Reading a computed antibody interface on a lytic transglycosylase domain

Target, a lytic transglycosylase domain-containing protein: MVVAASAQSRVPERLTYAMVRAESAGDPTALSRTGAMGLMQLMPQTARAYRVDDPYDPWQNLVGGTRYLHDLLARYHGNVTLAVAAYNAGPRAVDRYRGIPPFTETRAYVSRVLRDLGS
Starting antibody, heavy chain (HC) then light chain (LC), each numbered sequentially: VH: QVQLPESGPRLVKPSETLSLTCSVSGESIGRRILQWTWIRQHPGKGLEWIGNIFYRGVTEYSPSLKTRLTISIDTSKNQFYLRLNSATAADTAVYYCARDGSSSRKGSQFDFAMHVWGQGTTVTVSS VL: DIVMTQSPLSLPVTPGEPASISCRSSQSVQLIAGKNLLDWYLQKPGQSPQLLIYLASNRASGVPDRFSGSGSGTYFTLKISRVEAEDVGVYYCMQTLDAPYTFGQGTKVEIK

Modelled complex:
Amino acid sequence: MVVAASAQSRVPERLTYAMVRAESAGDPTALSRTGAMGLMQLMPQTARAYRVDDPYDPWQNLVGGTRYLHDLLARYHGNVTLAVAAYNAGPRAVDRYRGIPPFTETRAYVSRVLRDLGS
Amino acid sequence: QVQLPESGPRLVKPSETLSLTCSVSGESIGRRILQWTWIRQHPGKGLEWIGNIFYRGVTEYSPSLKTRLTISIDTSKNQFYLRLNSATAADTAVYYCARDGSSSRKGSQFDFAMHVWGQGTTVTVSS
Amino acid sequence: DIVMTQSPLSLPVTPGEPASISCRSSQSVQLIAGKNLLDWYLQKPGQSPQLLIYLASNRASGVPDRFSGSGSGTYFTLKISRVEAEDVGVYYCMQTLDAPYTFGQGTKVEIK
Repeated sequence: MVVAASAQSRVPERLTYAMVRAESAGDPTALSRTGAMGLMQLMPQTARAYRVDDPYDPWQNLVGGTRYLHDLLARYHGNVTLAVAAYNAGPRAVDRYRGIPPFTETRAYVSRVLRDLGS
Repeated sequence: QVQLPESGPRLVKPSETLSLTCSVSGESIGRRILQWTWIRQHPGKGLEWIGNIFYRGVTEYSPSLKTRLTISIDTSKNQFYLRLNSATAADTAVYYCARDGSSSRKGSQFDFAMHVWGQGTTVTVSS
Repeated sequence: DIVMTQSPLSLPVTPGEPASISCRSSQSVQLIAGKNLLDWYLQKPGQSPQLLIYLASNRASGVPDRFSGSGSGTYFTLKISRVEAEDVGVYYCMQTLDAPYTFGQGTKVEIK
């Protein structure tokens, strides 16, 4: 599923795998206390924007999440670090701080994804 | 067809708890992708979002109501509930429940947002 | 809180003529380019609200094509190409980007 969704959305599959591991540890039923759902931890507004009807469905979640990731990569001109930061903190925060926001969670998230991607 | 009738007392005394039930028919409230929403409309005024609940009980509340507000769900009864403690005259309104999410069960996407609304129930808070 | 401001608040119309309602937000309701979390509802007299437009420009199922939505960021427009008598009621825009989710104050459309 990850390979197919990544290909369809035109994102690197290794990046998608790293993000799935960081977001949900591969649990398609994951639900955070703030409402993030499924494999790529889609927030309700993200699911709405990408027309994800069932964010706990592994395929729908991966397609929605990889499409969002693609659009973030496009916004940040292929800069993986900024796209990953924006996936966690939102693009407005990345734009406001002109880089990785000074949030402990976001910095740890970016580090985890980039380490996984590099290995 | 999905229907969302609201029910509960029409008259609530000040300082008491305003309690409403939304009964869901035509689909299971246990669908994980849907948010169940309460909206109210004060007399002669516009619409106000009160809060949402997910299938697993994760909630979002309007900050102005948060300290008095509880939204809950009972999947065995296919119902969700609004409880607003310490009612005042300012809580007099028509209360709507709504489903936030796709109108499609499977395969097709249609609408996002609150496509299905209840008929509304009027609650008056007065002596 | 994102404040939604509609204009006009009252819109008398003649059937067959076009109508236009604007909605301005105090902050961008855009998640990312092309994805604006802005919906339009119509509340006909004595009825519950009904969805017209979602994500700024998508017509809900069953909504006539005389209704169209446009805009991005902080400024949005609902247009009715030819108003019909059944289109009377109060129109609301709503943002769903950031809680608390907020409505505009409403635009009352009525036959003059």

The structures and the binding effects discussed here are all computed, not measured; plausible as they may be, they remain predictions.

1. Q: The starting design is the first running best. In it, HC Phe54 (CDR-H2) packs against target Gly35, Met37 and Pro44, LC Ile32 (CDR-L1) lies on target Asp71, Leu72 and Arg75, and LC Ala99 (CDR-L3) has no steady contact. What is the net effect on binding when it is altered to give the HC Phe54Asn/LC Ile32Val/LC Ala99Tyr variant?
A: A large net gain in binding is predicted, and this becomes the running best. Asn54 only grazes target Leu31, Val32 rests on target Tyr68 and Asp71, and Tyr99 lightly meets target Pro44. Direct contacts shrink overall, so they do not explain the gain. A new hydrogen bond from LC Gln27 to target Arg92 may contribute, but no single substitution can be credited.

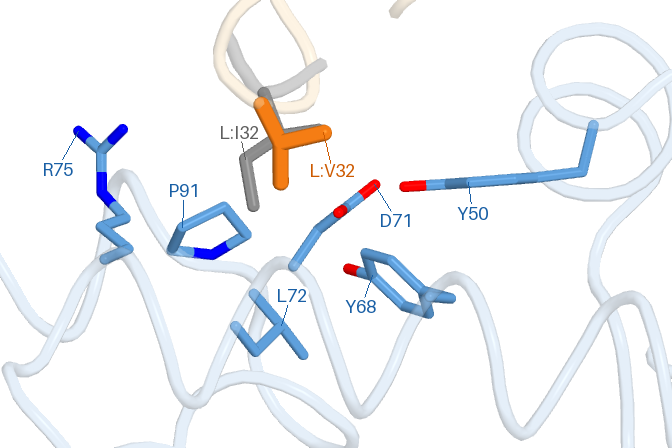
LC Ile32Val beside target Tyr68, Asp71, Leu72 and Arg75, with the old side chain gray, the new one orange and the target blue. The close-ups each come from a single predicted structure, whose polar contacts are dashed; the description keeps to bonds found in a majority of the models.

2. Q: HC Phe110 (CDR-H3) makes only slight contact with target Asp53. Is HC Phe110Ser expected to increase the affinity of the binder for the target?
A: Yes, an increase is expected, and the substitution is kept. Ser110 itself has no steady contact, yet HC Arg32 now forms a salt bridge with target Asp54. Perhaps a large nonpolar ring is simply a poor neighbour for an acidic stretch of the target.

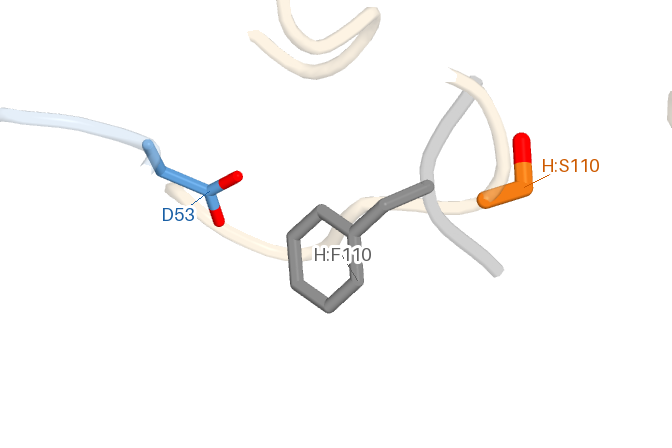
HC Phe110Ser near target Asp53.

3. Q: HC Asn54 touches target Leu31 and Tyr56 lightly, LC Leu55 (CDR-L2) packs against target Ala49, and LC Tyr101 (CDR-L3) lightly meets target Pro44 and Arg48. Summarise the binding consequence of the HC Asn54Ile/LC Leu55Val/LC Tyr101Ile variant for the target.
A: Strongly reduced binding is predicted, so the running best stands. Ile54 makes only slight contacts, with target Leu31, Gly35 and Pro44; Val55 barely reaches target Arg48 and Ala49; Ile101 has no steady contact. The smaller valine and the lost aromatic ring probably leave the LC side less well packed, though the three effects cannot be separated.

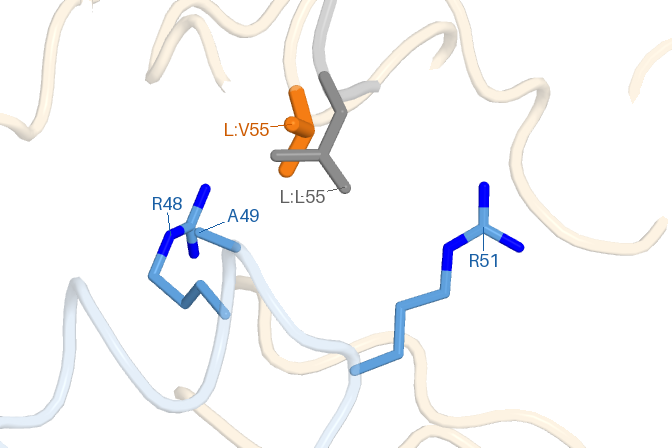
LC Leu55Val beside target Arg48, Ala49 and Arg51.

4. Q: HC Ser102 (CDR-H3) hydrogen-bonds to target Asp53 and packs against it. What is the net effect on binding when the running best is altered to give the HC Ser102Pro variant?
A: No net effect is predicted, and the running best is unchanged. Pro102 still packs against target Asp53 but loses the hydrogen bond. HC Ser110 gains one to the same aspartate, which may make up the difference.

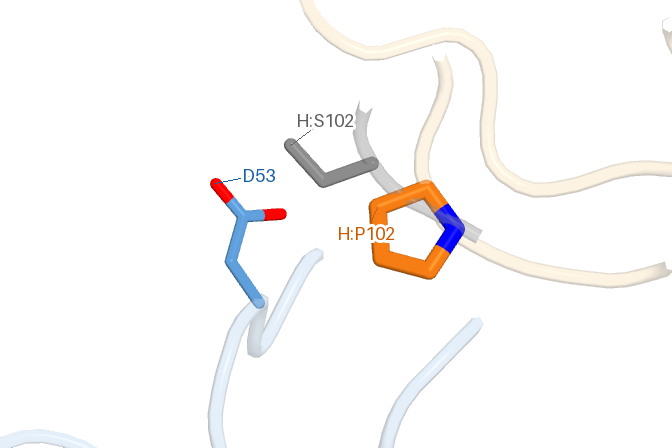
HC Ser102Pro at target Asp53.

5. Q: HC Lys106 (CDR-H3) has no steady contact. LC Lys35 (CDR-L1) hydrogen-bonds to the backbone of target Ala49 and packs on Ala49 and Tyr50, while LC Asn58 (CDR-L2) hydrogen-bonds to target Arg51. Is HC Lys106Arg/LC Lys35Tyr/LC Asn58Asp expected to increase the affinity of the binder for the target?
A: No; a decrease is expected, and the running best is retained. Arg106 grazes target Asp53, and Asp58 forms a salt bridge with target Arg51. Tyr35 keeps the packing but not the hydrogen bond to Ala49, a loss that may outweigh the new charge pair.

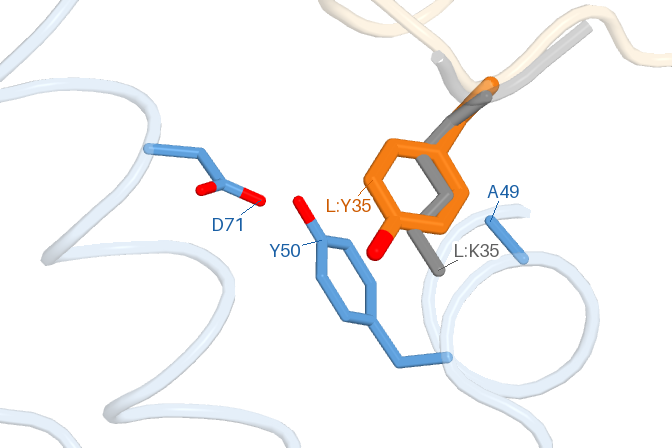
LC Lys35Tyr against target Ala49 and Tyr50.

6. Q: HC Arg32 (CDR-H1) forms a salt bridge with target Asp54 and also packs on Tyr56. HC Ala113 (CDR-H3) lightly touches target Arg48, and LC Tyr101 lightly touches target Pro44 and Arg48. Summarise the binding consequence of the HC Arg32Ser/HC Ala113Leu/LC Tyr101Arg variant for the target.
A: Binding is predicted to be greatly reduced, and the running best stays. Ser32 only brushes target Asp54, Leu113 gains nothing over alanine, and Arg101 lightly meets target Pro44 and Gln45. Losing the charge pair with Asp54 is a likely contributor, though the substitutions came together.

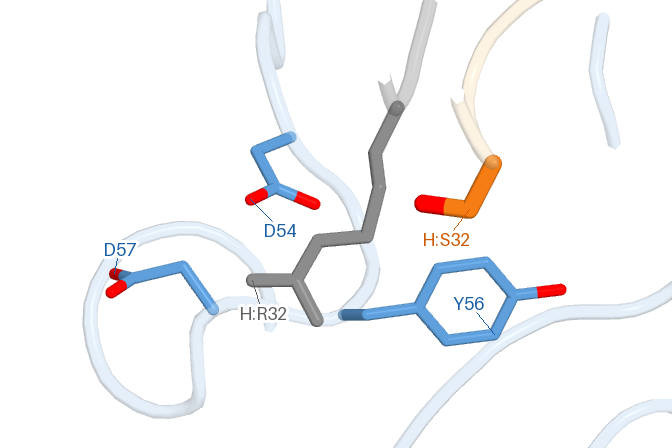
HC Arg32Ser facing target Asp54 and Tyr56.

7. Q: HC Ala113 still touches target Arg48 lightly. LC Leu37 (CDR-L1) packs on target Arg48 and Ala49, and LC Leu55 packs on Ala49. What is the net effect on binding when the running best is altered to give the HC Ala113Gly/LC Leu37Asp/LC Leu55Ile variant?
A: A large net loss in binding is predicted, so nothing is carried forward. Gly113 keeps its slight contact, Asp37 barely meets target Gln45, and Ile55 barely meets target Arg48 and Arg51. A charged aspartate probably cannot replace leucine's nonpolar packing on Ala49, but the shares of the loss are unknown.

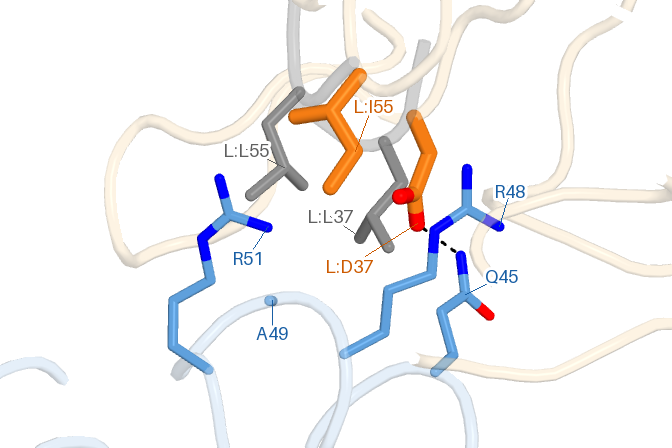
LC Leu37Asp and Leu55Ile near target Gln45, Arg48, Ala49 and Arg51.

8. Q: HC Arg32 pairs with target Asp54, LC Lys35 holds the backbone of target Ala49, and LC Asp98 (CDR-L3) forms a salt bridge with target Arg92. Is HC Arg32Asn/LC Lys35Trp/LC Asp98Gln expected to increase the affinity of the binder for the target?
A: No; a large decrease is expected, and the running best holds. The model settles on no reliable arrangement, so new contacts cannot be read. Two charged partners of the target become neutral here, which may be part of the reason.

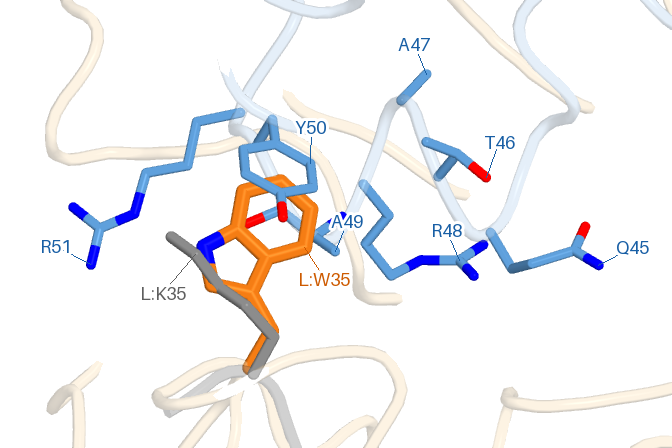
LC Lys35Trp laid onto the earlier design's pose, near target Ala49 and Tyr50.

9. Q: LC Leu37 packs on target Arg48 and Ala49. Summarise the binding consequence of the LC Leu37Tyr variant for the target.
A: Much reduced binding is predicted, and the running best survives. Again the modelled complex is too uncertain to show new contacts. With only one substitution, the loss belongs to this position: the larger, more polar tyrosine probably does not suit the space that leucine fills.

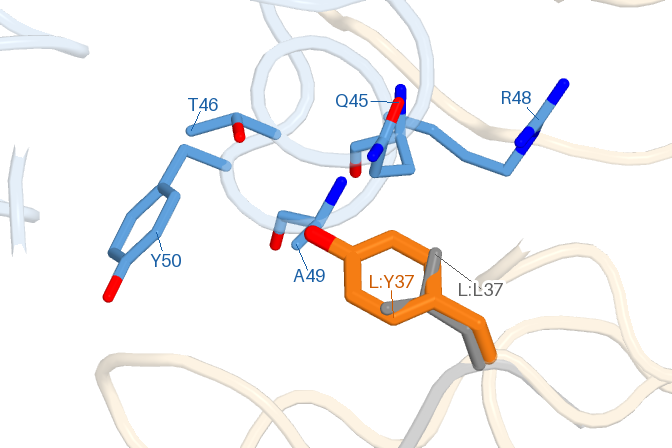
LC Leu37Tyr laid onto the earlier design's pose, near target Arg48 and Ala49.

10. Q: HC Arg56 (CDR-H2) hydrogen-bonds to the backbone of target Thr29 and packs on Leu31. LC Lys35 hydrogen-bonds to the backbone of target Ala49, and LC Leu97 (CDR-L3) lightly touches target Gln45 and Arg92. What is the net effect on binding when the running best is altered to give the HC Arg56Phe/LC Lys35Leu/LC Leu97Ile variant?
A: A large net loss in binding is predicted, with no change of running best. No dependable arrangement emerges from which to read contacts. Phenylalanine and leucine have nonpolar side chains that cannot make the two lost hydrogen bonds, a plausible but unseparated cause.

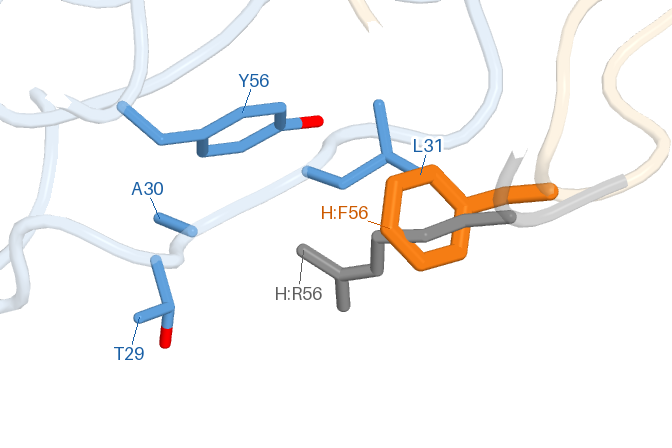
HC Arg56Phe near target Thr29 and Leu31.

11. Q: HC Glu60 (CDR-H2) has no steady contact, LC Asn58 hydrogen-bonds to target Arg51, and LC Asp98 forms a salt bridge with target Arg92. Is HC Glu60Asn/LC Asn58Asp/LC Asp98Glu expected to increase the affinity of the binder for the target?
A: Yes, an increase is expected, and all three substitutions enter the running best. Asn60 grazes target Thr34, Asp58 forms a salt bridge with Arg51, and Glu98 preserves the one with Arg92. Acidic side chains suit these arginines, which may help, but the gain cannot be assigned to one substitution.

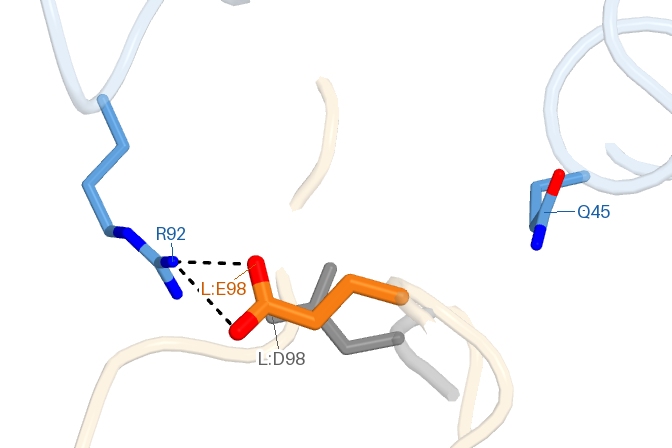
LC Asp98Glu opposite target Arg92, with target Gln45 nearby.

12. Q: HC Tyr55 (CDR-H2) packs on target Tyr56, HC Ala113 lightly touches target Arg48, and LC Asp58 pairs with target Arg51. Summarise the binding consequence of the HC Tyr55Phe/HC Ala113Pro/LC Asp58Asn variant for the target.
A: Strongly reduced binding is predicted, so the running best remains. Phe55 still packs on Tyr56, Pro113 has no steady contact, and Asn58 barely touches Arg51. The hydrogen bonds from HC Ser102 and Ser110 to target Asp53 also vanish. Proline's rigidity may disturb CDR-H3, but this variant alone cannot show that.

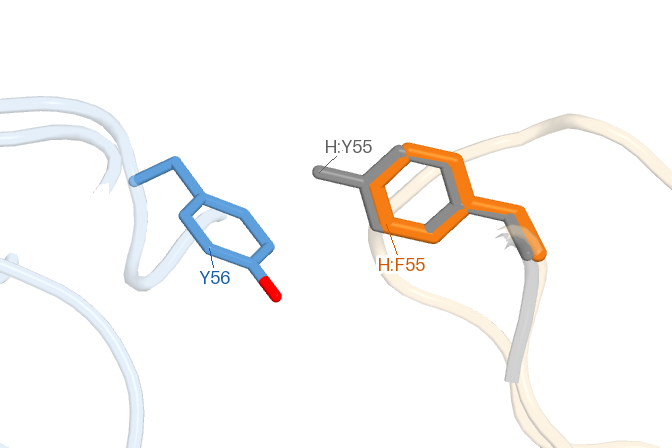
HC Tyr55Phe against target Tyr56, in the triple variant.

13. Q: HC Tyr55 packs on target Tyr56. What is the net effect on binding when the running best is altered to give the HC Tyr55Phe variant, on its own this time?
A: No net effect is predicted, and the running best is kept. Phe55 packs on Tyr56 as before, so the ring seems to matter more than the hydroxyl. This substitution is therefore an unlikely source of the previous design's loss.

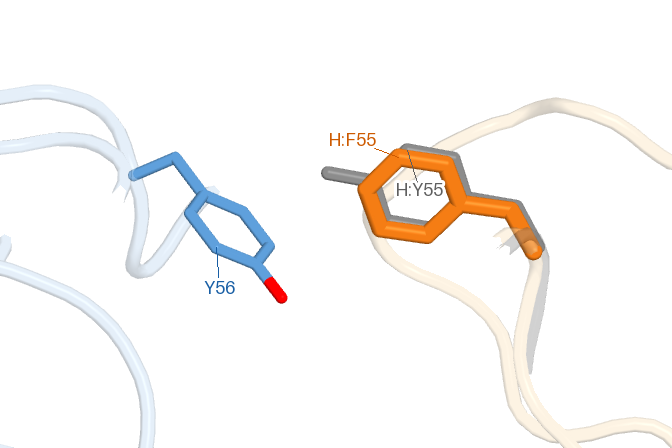
HC Tyr55Phe against target Tyr56, as a single substitution.

14. Q: HC Asn54 lightly touches target Leu31 and Tyr56. HC Asp100 (CDR-H3) forms a salt bridge with target Arg48, and HC Phe112 (CDR-H3) packs on target Arg48, Arg51, Val52 and Asp53. Is HC Asn54Ala/HC Asp100Ser/HC Phe112Val expected to increase the affinity of the binder for the target?
A: No; a decrease is expected, and the running best stands. Ala54 and Ser100 have no steady contact, and Val112 reaches only Arg48. Losing a charge pair and a broad aromatic surface together is a reasonable explanation, though their shares are unknown.

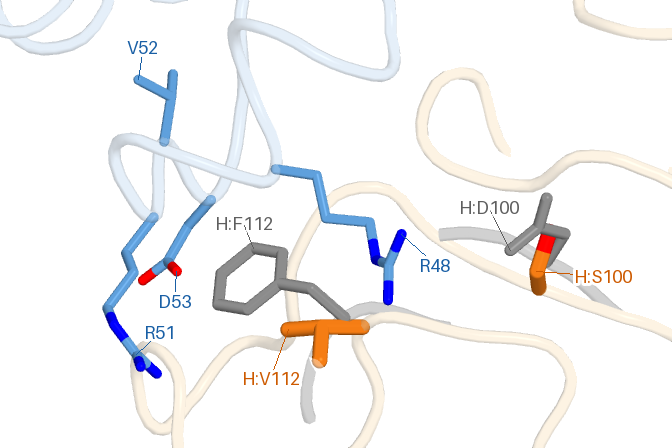
HC Asp100Ser and Phe112Val near target Arg48, Arg51, Val52 and Asp53.

15. Q: LC Asp58 forms a salt bridge with target Arg51. Summarise the binding consequence of the LC Asp58Ser variant for the target.
A: Essentially unaltered binding is predicted, and the running best does not change. Ser58 hydrogen-bonds to Arg51, so a polar partner may be enough here without a full charge.

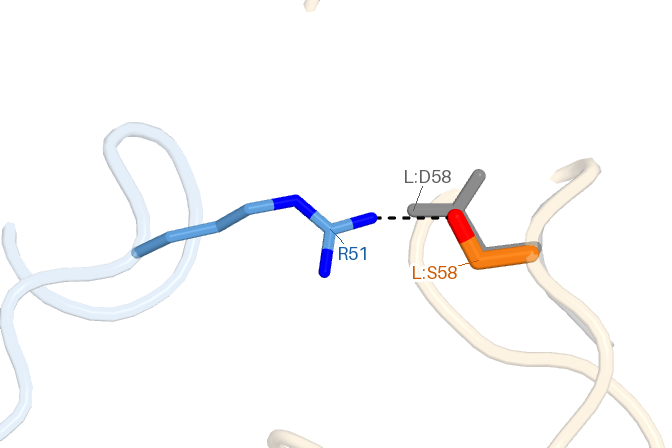
LC Asp58Ser at target Arg51.

16. Q: HC Tyr55 packs on target Tyr56, LC Ala33 (CDR-L1) has no steady contact, and LC Leu55 lightly touches target Arg48 and Ala49. What is the net effect on binding when the running best is altered to give the HC Tyr55Leu/LC Ala33Val/LC Leu55Lys variant?
A: A large net loss in binding is predicted, and the running best is again retained. HC Leu55 and LC Val33 have no steady contact, while LC Lys55 sits near target Arg51. Like charges repel, which may explain part of the loss; the missing aromatic ring at HC 55 may also count.

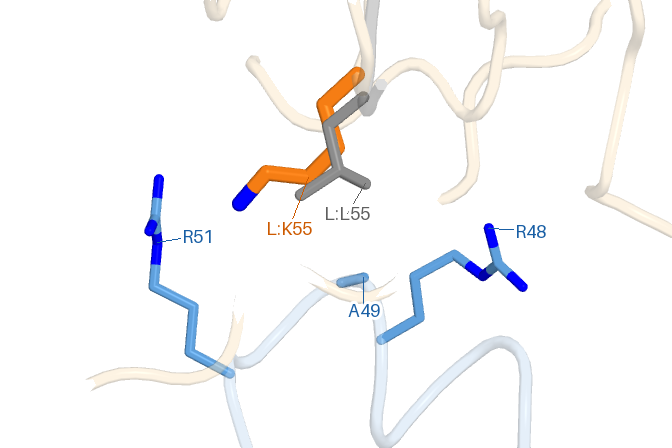
LC Leu55Lys near target Arg48, Ala49 and Arg51.

The overall best is the design from question 11, predicted to bind far better than the starting one: VH: QVQLPESGPRLVKPSETLSLTCSVSGESIGRRILQWTWIRQHPGKGLEWIGNINYRGVTNYSPSLKTRLTISIDTSKNQFYLRLNSATAADTAVYYCARDGSSSRKGSQSDFAMHVWGQGTTVTVSS VL: DIVMTQSPLSLPVTPGEPASISCRSSQSVQLVAGKNLLDWYLQKPGQSPQLLIYLASDRASGVPDRFSGSGSGTYFTLKISRVEAEDVGVYYCMQTLEYPYTFGQGTKVEIK

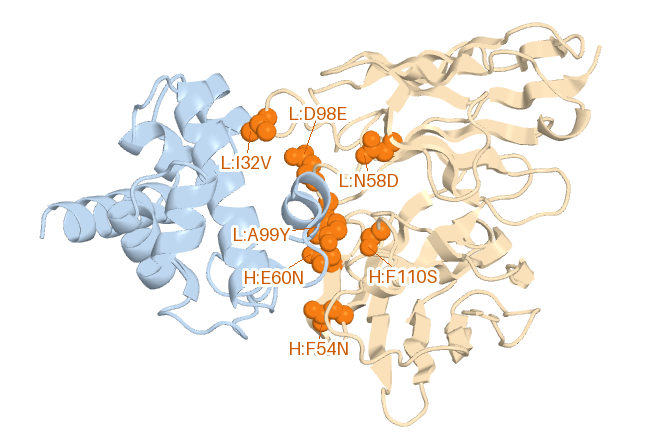
The whole final complex, target pale blue and binder pale orange, with side chains that differ from the start as orange spheres.

What does this target want from a binder? The predictions favor matching its charges. On the HC, Arg32 answers target Asp54 and Asp100 answers target Arg48; on the LC, an acid at position 98 answers target Arg92. Designs that removed these partners fared worse, always alongside other substitutions. LC 58 needs a polar side chain facing target Arg51, and serine serves about as well as aspartate.

Nonpolar and aromatic packing matters too. LC Leu37 is the clearest case, since tyrosine alone is predicted to be costly there. An aromatic ring is favored at HC 55, where phenylalanine equals tyrosine, and probably at HC 112. LC Leu55 is best left alone: valine, isoleucine and lysine all appeared in losing combinations. So did every replacement of LC Lys35, whose hydrogen bond to the backbone of target Ala49 seems worth keeping, and the one replacement of HC Arg56.

Near target Asp53, a small residue at HC 110 is preferred to phenylalanine, and HC 102 accepts serine or proline. The predictions advise against placing positive charge beside the target's arginines, and urge caution at HC Ala113, where leucine, glycine and proline all came with losses that were never isolated.